Tuning a minibinder against a C40 family peptidase

The target is a C40 family peptidase from an uncultured Bacteroides species.

Target sequence: MRNDIRISEMKGCKETVKFFLAVLLAHSFVSCIGKRNIAHIDFNSLAKAGMKLGIEIAENDNHALFQEAAQWVGTPYKYGGNTKDGIDCSGLTCRIYERVYGIRLPRSSEQQYRTATHINTQKKSMKQGDLMFFRSSKSGNKCSHVGIYLKNKLFIHCSSSRGVIVERIDGVYWNDKWIGSSH

Starting minibinder sequence: MSEEFDKRLFELYNRIVRLKDPSDEIKKFQRNLEDIAEKGGNVTEKDEELLKRIEKRVEELEKEKKEKEQ

The predicted pose of the binder on its target:
């Protein structure tokens, strides 16, 4: 079972260890018994997240990702920052990945890019939560910026001039600077 | 009861996003819903009246969009 991270991302059913102990009956547990331990959906939190991100949130979306990302929107830019008082692009990805996935990323965008085990270069293949790597306008293939894919061609990142914002990848500025994505 | 109100607000927001309407009217609705969501359990009768007006207007816009897509 290599995908138990998704189960741990759902806070509903009182986060009991009993979900994991029922693995022996996993297929029948999910289909027959899982409804007794229905995950609680915090609609107020989801509504706030959707409004902050400008994204319609569906039941099968990564709720933990969108709720965490939304909390950072509007945080001002600060080189080397990693708090709500100021953050930079790779600091933002570090905070979100640690909170949502329990994964500690390298601190710089270049190291996040270099250490990625698989780089996807096709925009239509991006999945929610993918790291998105960008070059500067003058660098050919050197990563200088990073963000996180959400959905519908939208990603969250920390702009040096606008702070943490949600933007479209297919806009004029970012479309030609994207060099790949990874999860 | 509180959960039902939160779900209603969540669903109304999703309906607004689906309209893909860049008008100032819709932007104002989004701000209104944001303000109401921040109140949590302190929603007033004026907030409820506002929500009903937004719901009615959104329904009208949904019908107009559906007719144009026919």
């Amino acid at each position: 079972m290599r995908n138990d991270i998704r189960i741990s991302e759902m806070k509903g059913c009182k986060e009991t260890v009993k979900f994991f102990l029922a693995v022996l009956l996993a297929h029948s547990f999910v289909s027959c018994i899982g409804k007794r331990n229905i995950a609680h959906i915090d609609f107020n939190s989801l509504a706030k997240a959707g409004m902050k991100l400008g994204i319609e949130i569906a039941e099968n979306d990564n709720h933990a990702l969108f709720q965490e990302a939304a909390q950072w929107v509007g945080t001002p830019y600060k080189y080397g920052g990693n708090t709500k008082d100021g953050i930079d692009c790779s600091g933002l990805t570090c905070r979100i990945y640690e909170r949502v996935y329990g994964i500690r990323l390298p601190r710089s965008s270049e190291q996040q890019y270099r250490t990625a085990t698989h780089i996807n270069t096709q925009k239509k293949s991006m999945k929610q939560g993918d790291l998105m790597f960008f070059r500067s306008s003058k660098s050919g293939n050197k990563c200088s910026h990073v963000g996180i894919y959400l959905k519908n061609k939208l990603f969250i990142h920390c702009s040096s001039s606008r702070g943490v914002i949600v933007e479209r990848i297919d806009g004029v500025y970012w479309n030609d600077k994207w060099i790949g994505s990874s999860h | 009861m509180s959960e039902e109100f939160d779900k209603r607000l969540f669903e109304l927001y999703n309906r607004i996003v689906r309209l893909k309407d860049p008008s100032d009217e819709i932007k104002k609705f989004q701000r209104n819903l944001e303000d109401i969501a921040e109140k949590g359990g302190n929603v007033t009768e004026k907030d409820e009246e506002l929500l009903k007006r937004i719901e009615k207007r959104v329904e009208e816009l949904e019908k107009e969009k559906k007719e144009k897509e026919q």

Every structure and binding change described here is predicted by computer, not measured.

Is predicted binding preserved, improved or reduced by D6W? D6, on the binder's first helix, rests against the target's F43 and N44. Binding is predicted to be preserved, so the starting design remains the current lead. Tryptophan meets the same two residues, which suggests that its large ring finds little more to use than the small aspartate does.

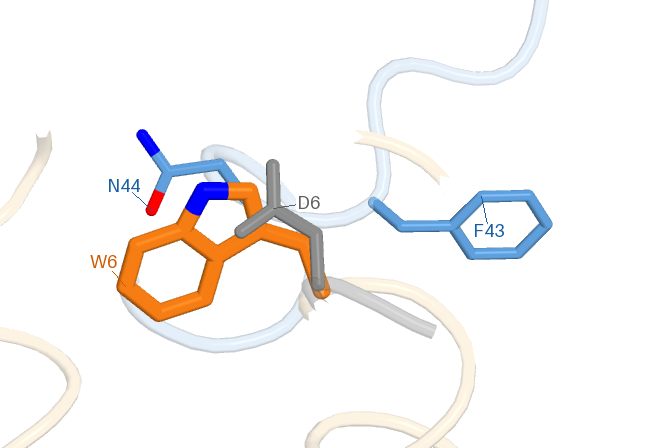
D6W beside the target's F43 and N44, with the old side chain in gray, the new one in orange and target residues in blue. Only one of the repeated predictions is pictured each time, with dashes for its possible hydrogen bonds; only those that persist from model to model count as bonds in the text.

Should L9K+N14K be considered a gain-of-binding variant? On the first helix, L9 has no consistent target contact, while N14 touches the target's E56 and hydrogen bonds to the backbone of its I57. No, predicted binding falls sharply, and the binder can no longer be placed reliably. Lysine may be a poor substitute for the short amide that makes that bond, but either mutation could be responsible.

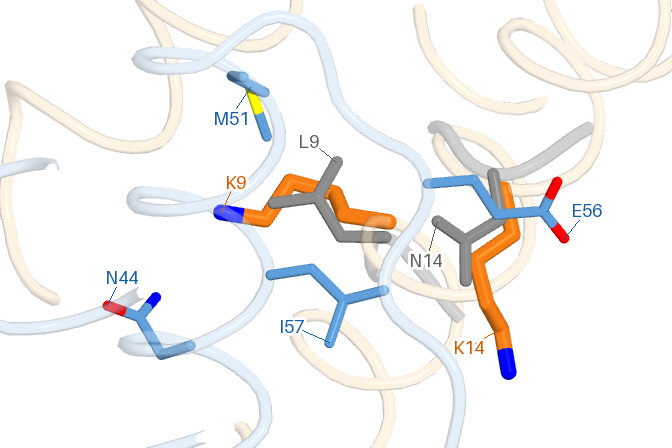
L9K+N14K overlaid on the earlier pose, with the target's N44, M51, E56 and I57.

Does K7F+E34I strengthen the binder's hold? K7 lies against the target's F43, and E34, on the second helix, against its M51. No, predicted binding gets weaker, and the docking becomes uncertain. Greasy side chains seem natural partners for phenylalanine and methionine, but long charged ones can offer a carbon stem while keeping their tips in water, which may suit one or both sites better.

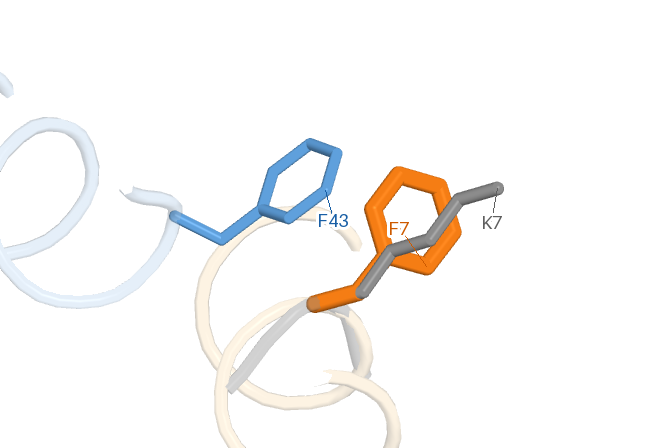
K7F overlaid on the earlier pose, near the target's F43.

Would F10K hurt the binder's grip? F10, midway along the first helix, nestles among the target's F43, L46, A47 and I57. Yes, it is predicted to weaken binding greatly, leaving no dependable docked structure. The likely reason is that it removes an aromatic ring from a hydrophobic patch and puts a charge in its place.

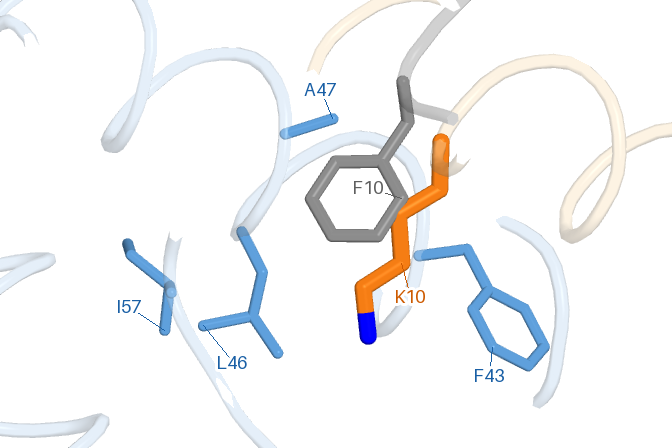
F10K with the target's F43, L46, A47 and I57.

Would you keep E38I or drop it? E38, on the second helix, only grazes the target's K48. Drop it; predicted binding suffers, and the binder's placement is unclear. So faint a contact explains little, though glutamate may offer the lysine an attraction that isoleucine cannot.

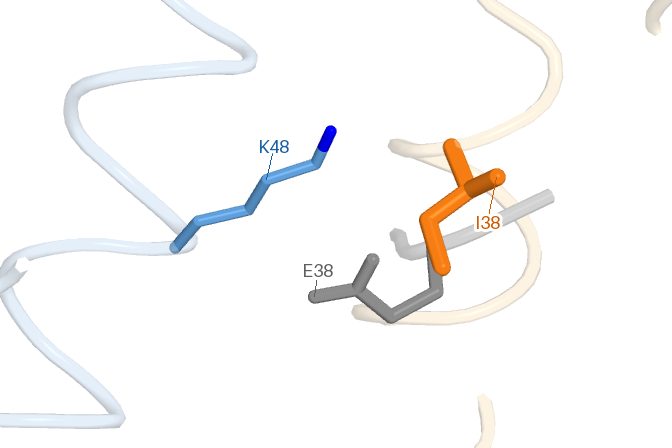
E38I near the target's K48.

Good or bad for binding: K7R+F10W? The binder's K7 touches the target's F43, and its F10 occupies the patch formed by F43, L46, A47 and I57. Good, by a large predicted margin, and this becomes the current lead. R7 stays against F43 and adds a salt bridge to the target's E59. W10 keeps the phenylalanine's partners, reaches the target's A58 and E59, and hydrogen bonds to the backbone of I57. Elsewhere, the binder's A37 gains contact with the target's M51, while its L33 slips back from M51 and its V17 leaves the target's E56.

Tryptophan plausibly suits the site because it pairs a broad hydrophobic face with a ring NH that can donate a hydrogen bond, and arginine is well shaped to meet a carboxylate. Since they arrive together, neither can take the credit alone.

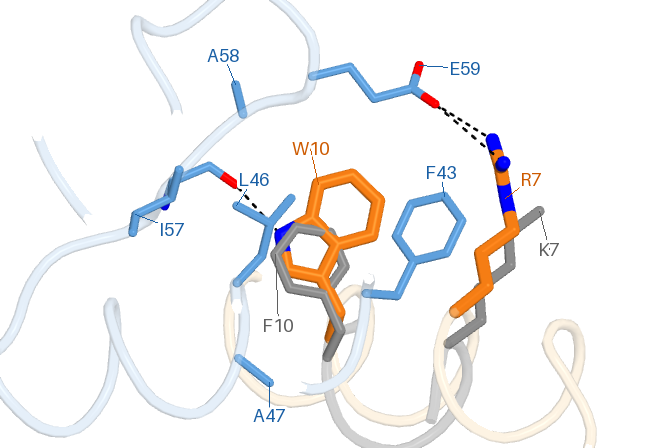
K7R+F10W with the target's F43, L46, A47, I57, A58 and E59.

Is predicted binding preserved, improved or reduced by N14R? In the current lead, N14 still touches the target's E56 and bonds to the I57 backbone. It is greatly reduced, and the model settles on no trustworthy arrangement. A positive charge near E56 looks attractive, yet both lysine and arginine here appear in variants that fare badly. The fit of a short amide to the backbone probably matters more than charge pairing.

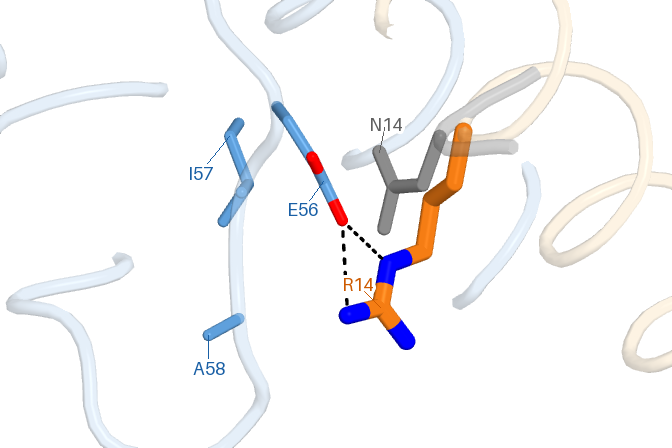
N14R with the target's E56, I57 and A58.

Should Y13D be considered a gain-of-binding variant? Y13, on the first helix, covers the target's G50 and M51 and hydrogen bonds to the G50 backbone. No, it shows a heavy predicted loss, with no reliable docking. Glycine has no side chain, so it leaves a flat spot where a ring can lie. Aspartate is probably too short and too polar to cover it.

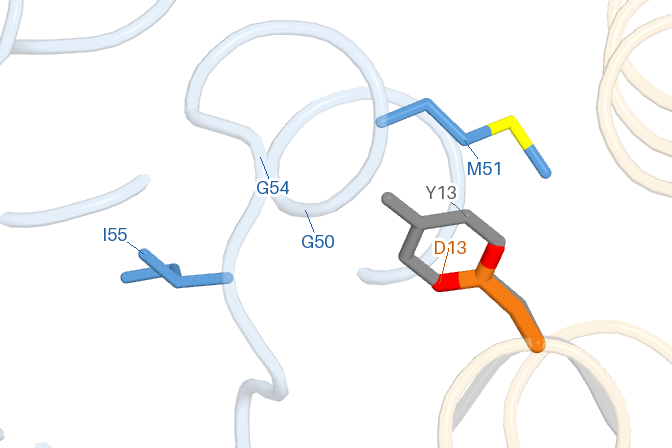
Y13D overlaid on the earlier pose, with the target's G50, M51, G54 and I55.

Does L33W+E34F strengthen the binder's hold? Both positions are on the second helix, where L33 now just brushes the target's M51 and E34 leans on it. No, predicted binding gets much weaker, and the complex is poorly defined. Two large rings may crowd the methionine, though this trial cannot separate their effects.

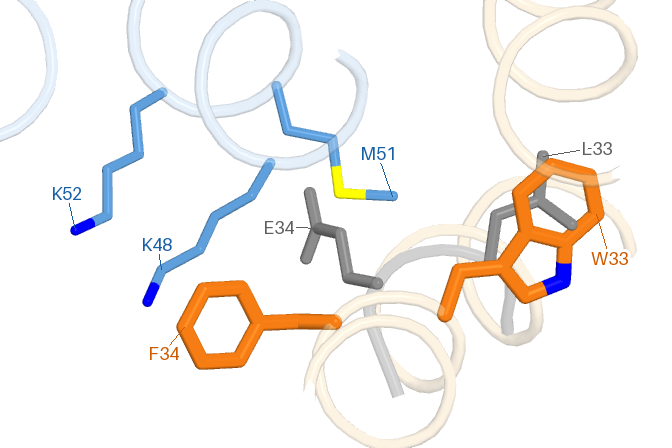
L33W+E34F with the target's K48, M51 and K52.

Would A37L hurt the binder's grip? A37, on the second helix, touches the target's K48 and M51, and its backbone hydrogen bonds to the target's N44. Yes, it is expected to weaken binding. Leucine touches N44, A47, K48 and M51 on the target, but the hydrogen bond disappears. A larger side chain may hold the helices slightly apart, so having more neighbors need not mean a better fit.

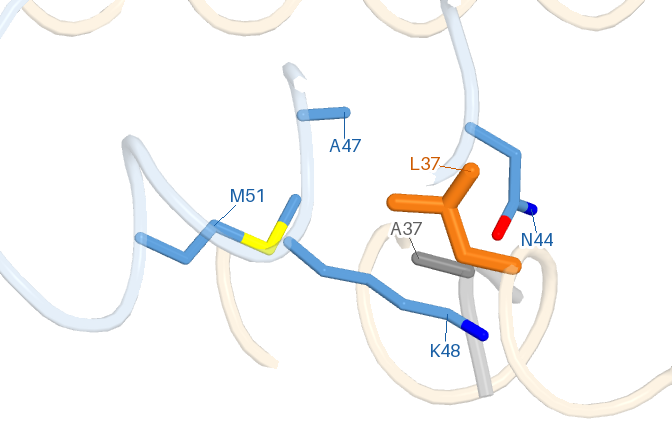
A37L with the target's N44, A47, K48 and M51.

Would you keep W10N or drop it? The binder's W10 spans the target's F43, L46, A47 and I57 through E59, and bonds to the I57 backbone. Drop it; predicted binding suffers badly, and the binder has no clear resting place. Asparagine can donate a hydrogen bond but cannot fill the hydrophobic patch. Together with F10K, this points to a need for a large nonpolar ring.

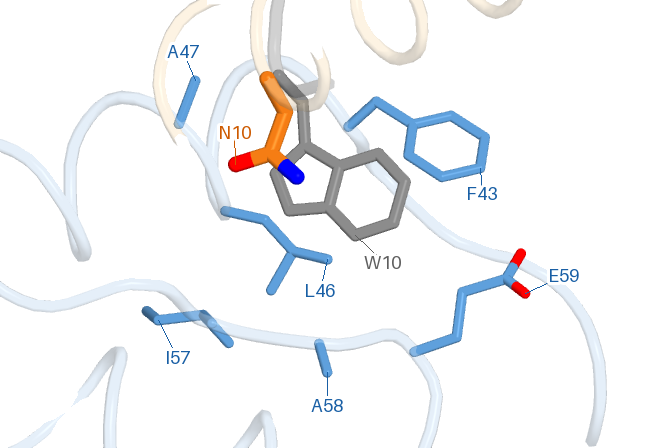
W10N overlaid on the earlier pose, with the target's F43, L46, A47, I57, A58 and E59.

Good or bad for binding: L33W alone? The binder's L33 makes only glancing contact with the target's M51. Bad, with a steep predicted decline and an uncertain placement. This mutation is enough to account for the result of L33W+E34F, so E34F remains unjudged. The faint contact doesn't explain the size of the loss; tryptophan might disturb how the binder's own helices fit together.

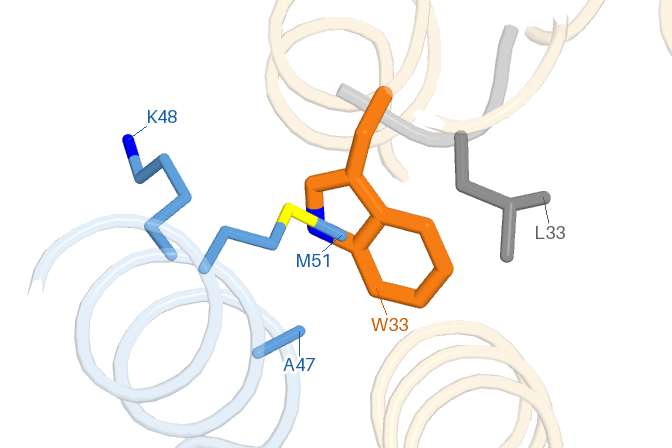
L33W overlaid on the earlier pose, with the target's A47, K48 and M51.

Is predicted binding preserved, improved or reduced by R7Q+E34Q? The binder's R7 touches the target's F43 and pairs with its E59, while the binder's E34 rests on the target's M51. It is sharply reduced. The glutamines retain the F43 and M51 contacts, but the salt bridge is gone. The binder's W10 also stops nestling against the target's I57, although its V17 returns to the target's E56. Losing the charge pair is a plausible cause, but E34Q could contribute too.

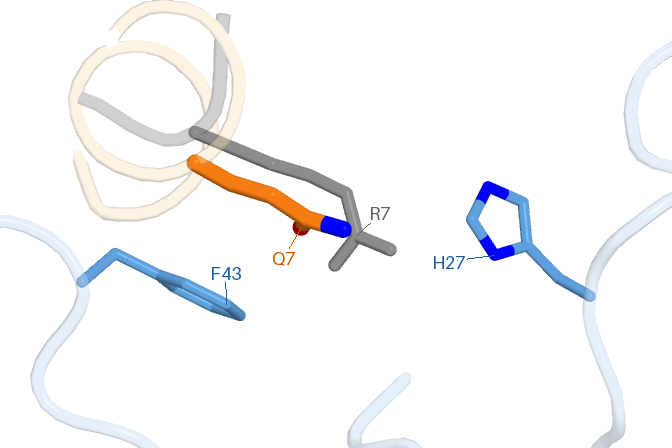
R7Q, with the old binder overlaid on the new pose, and the target's H27 and F43.

Should Y13W be considered a gain-of-binding variant? The binder's Y13 lies over the target's G50 and M51, hydrogen bonding to the G50 backbone. Yes, it is predicted to gain binding, and it becomes the current lead. W13 covers the same residues but bonds to the backbone of the target's I55 instead. The binder's L9 now meets the target's M51, and its V17 regains the target's E56. The broader ring probably covers the flat spot more fully while still supplying a hydrogen bond donor.

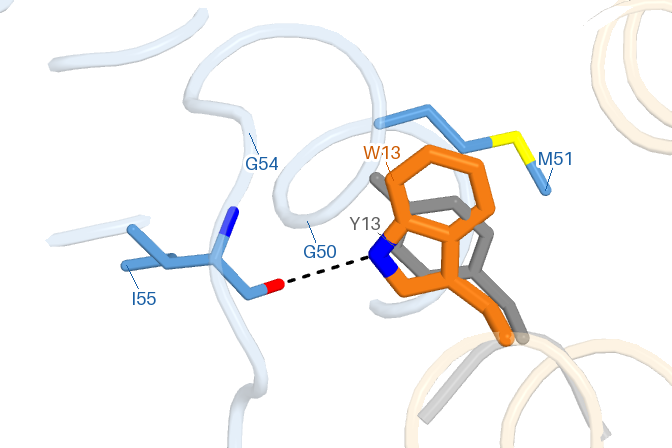
Y13W with the target's G50, M51, G54 and I55.

Does M1L strengthen the binder's hold? M1, in the loop at the binder's tip, makes only slight contact with the target's N44. No, predicted binding stays roughly where it was, and the current lead stands. Leucine makes no lasting contact, so this position seems to contribute little.

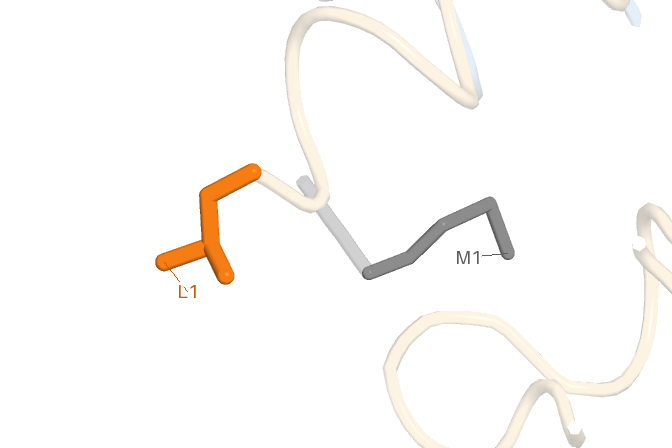
M1L, with the old binder overlaid on the new pose and no target residue close enough to draw.

The best design overall carries K7R+F10W+Y13W. Its interface is modelled with confidence, and its predicted binding is far better than that of the start.

Final minibinder sequence: MSEEFDRRLWELWNRIVRLKDPSDEIKKFQRNLEDIAEKGGNVTEKDEELLKRIEKRVEELEKEKKEKEQ

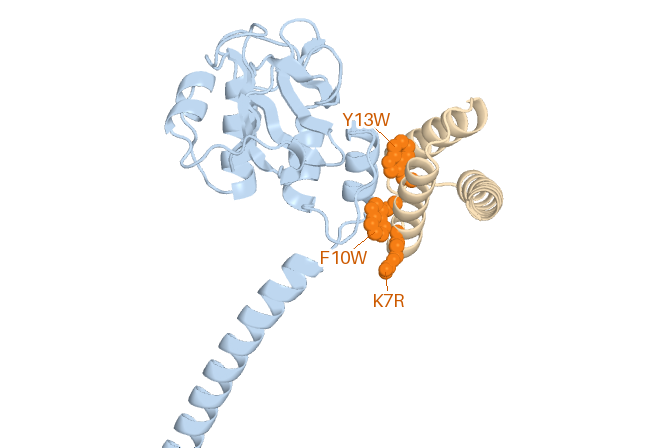
The final complex, with the target in pale blue, the binder in pale orange and the side chains that differ from the start as orange spheres.

Against this target, the predictions favor a binder whose first helix covers both the hydrophobic helical face from F43 to M51 and the loop from I55 to E59. Binder positions 10 and 13 want large aromatic rings, and the best design has tryptophan at both, each hydrogen bonded to the target loop's backbone. Position 14 favors a compact asparagine that also bonds to that backbone. Arginine at 7, favored in combination with W10, can touch the target's F43 while pairing with its E59.

On the binder's second helix, the predictions favor a small alanine at 37, leucine at 33 and glutamate at 38. Glutamate at 34 is the cautious choice, as it is never changed alone. Positions 1 and 6 tolerate the swaps tried without predicted benefit. The changes to avoid are polar or charged replacements for the rings at 10 and 13, long positive side chains at 14, and added bulk at 33 or 37.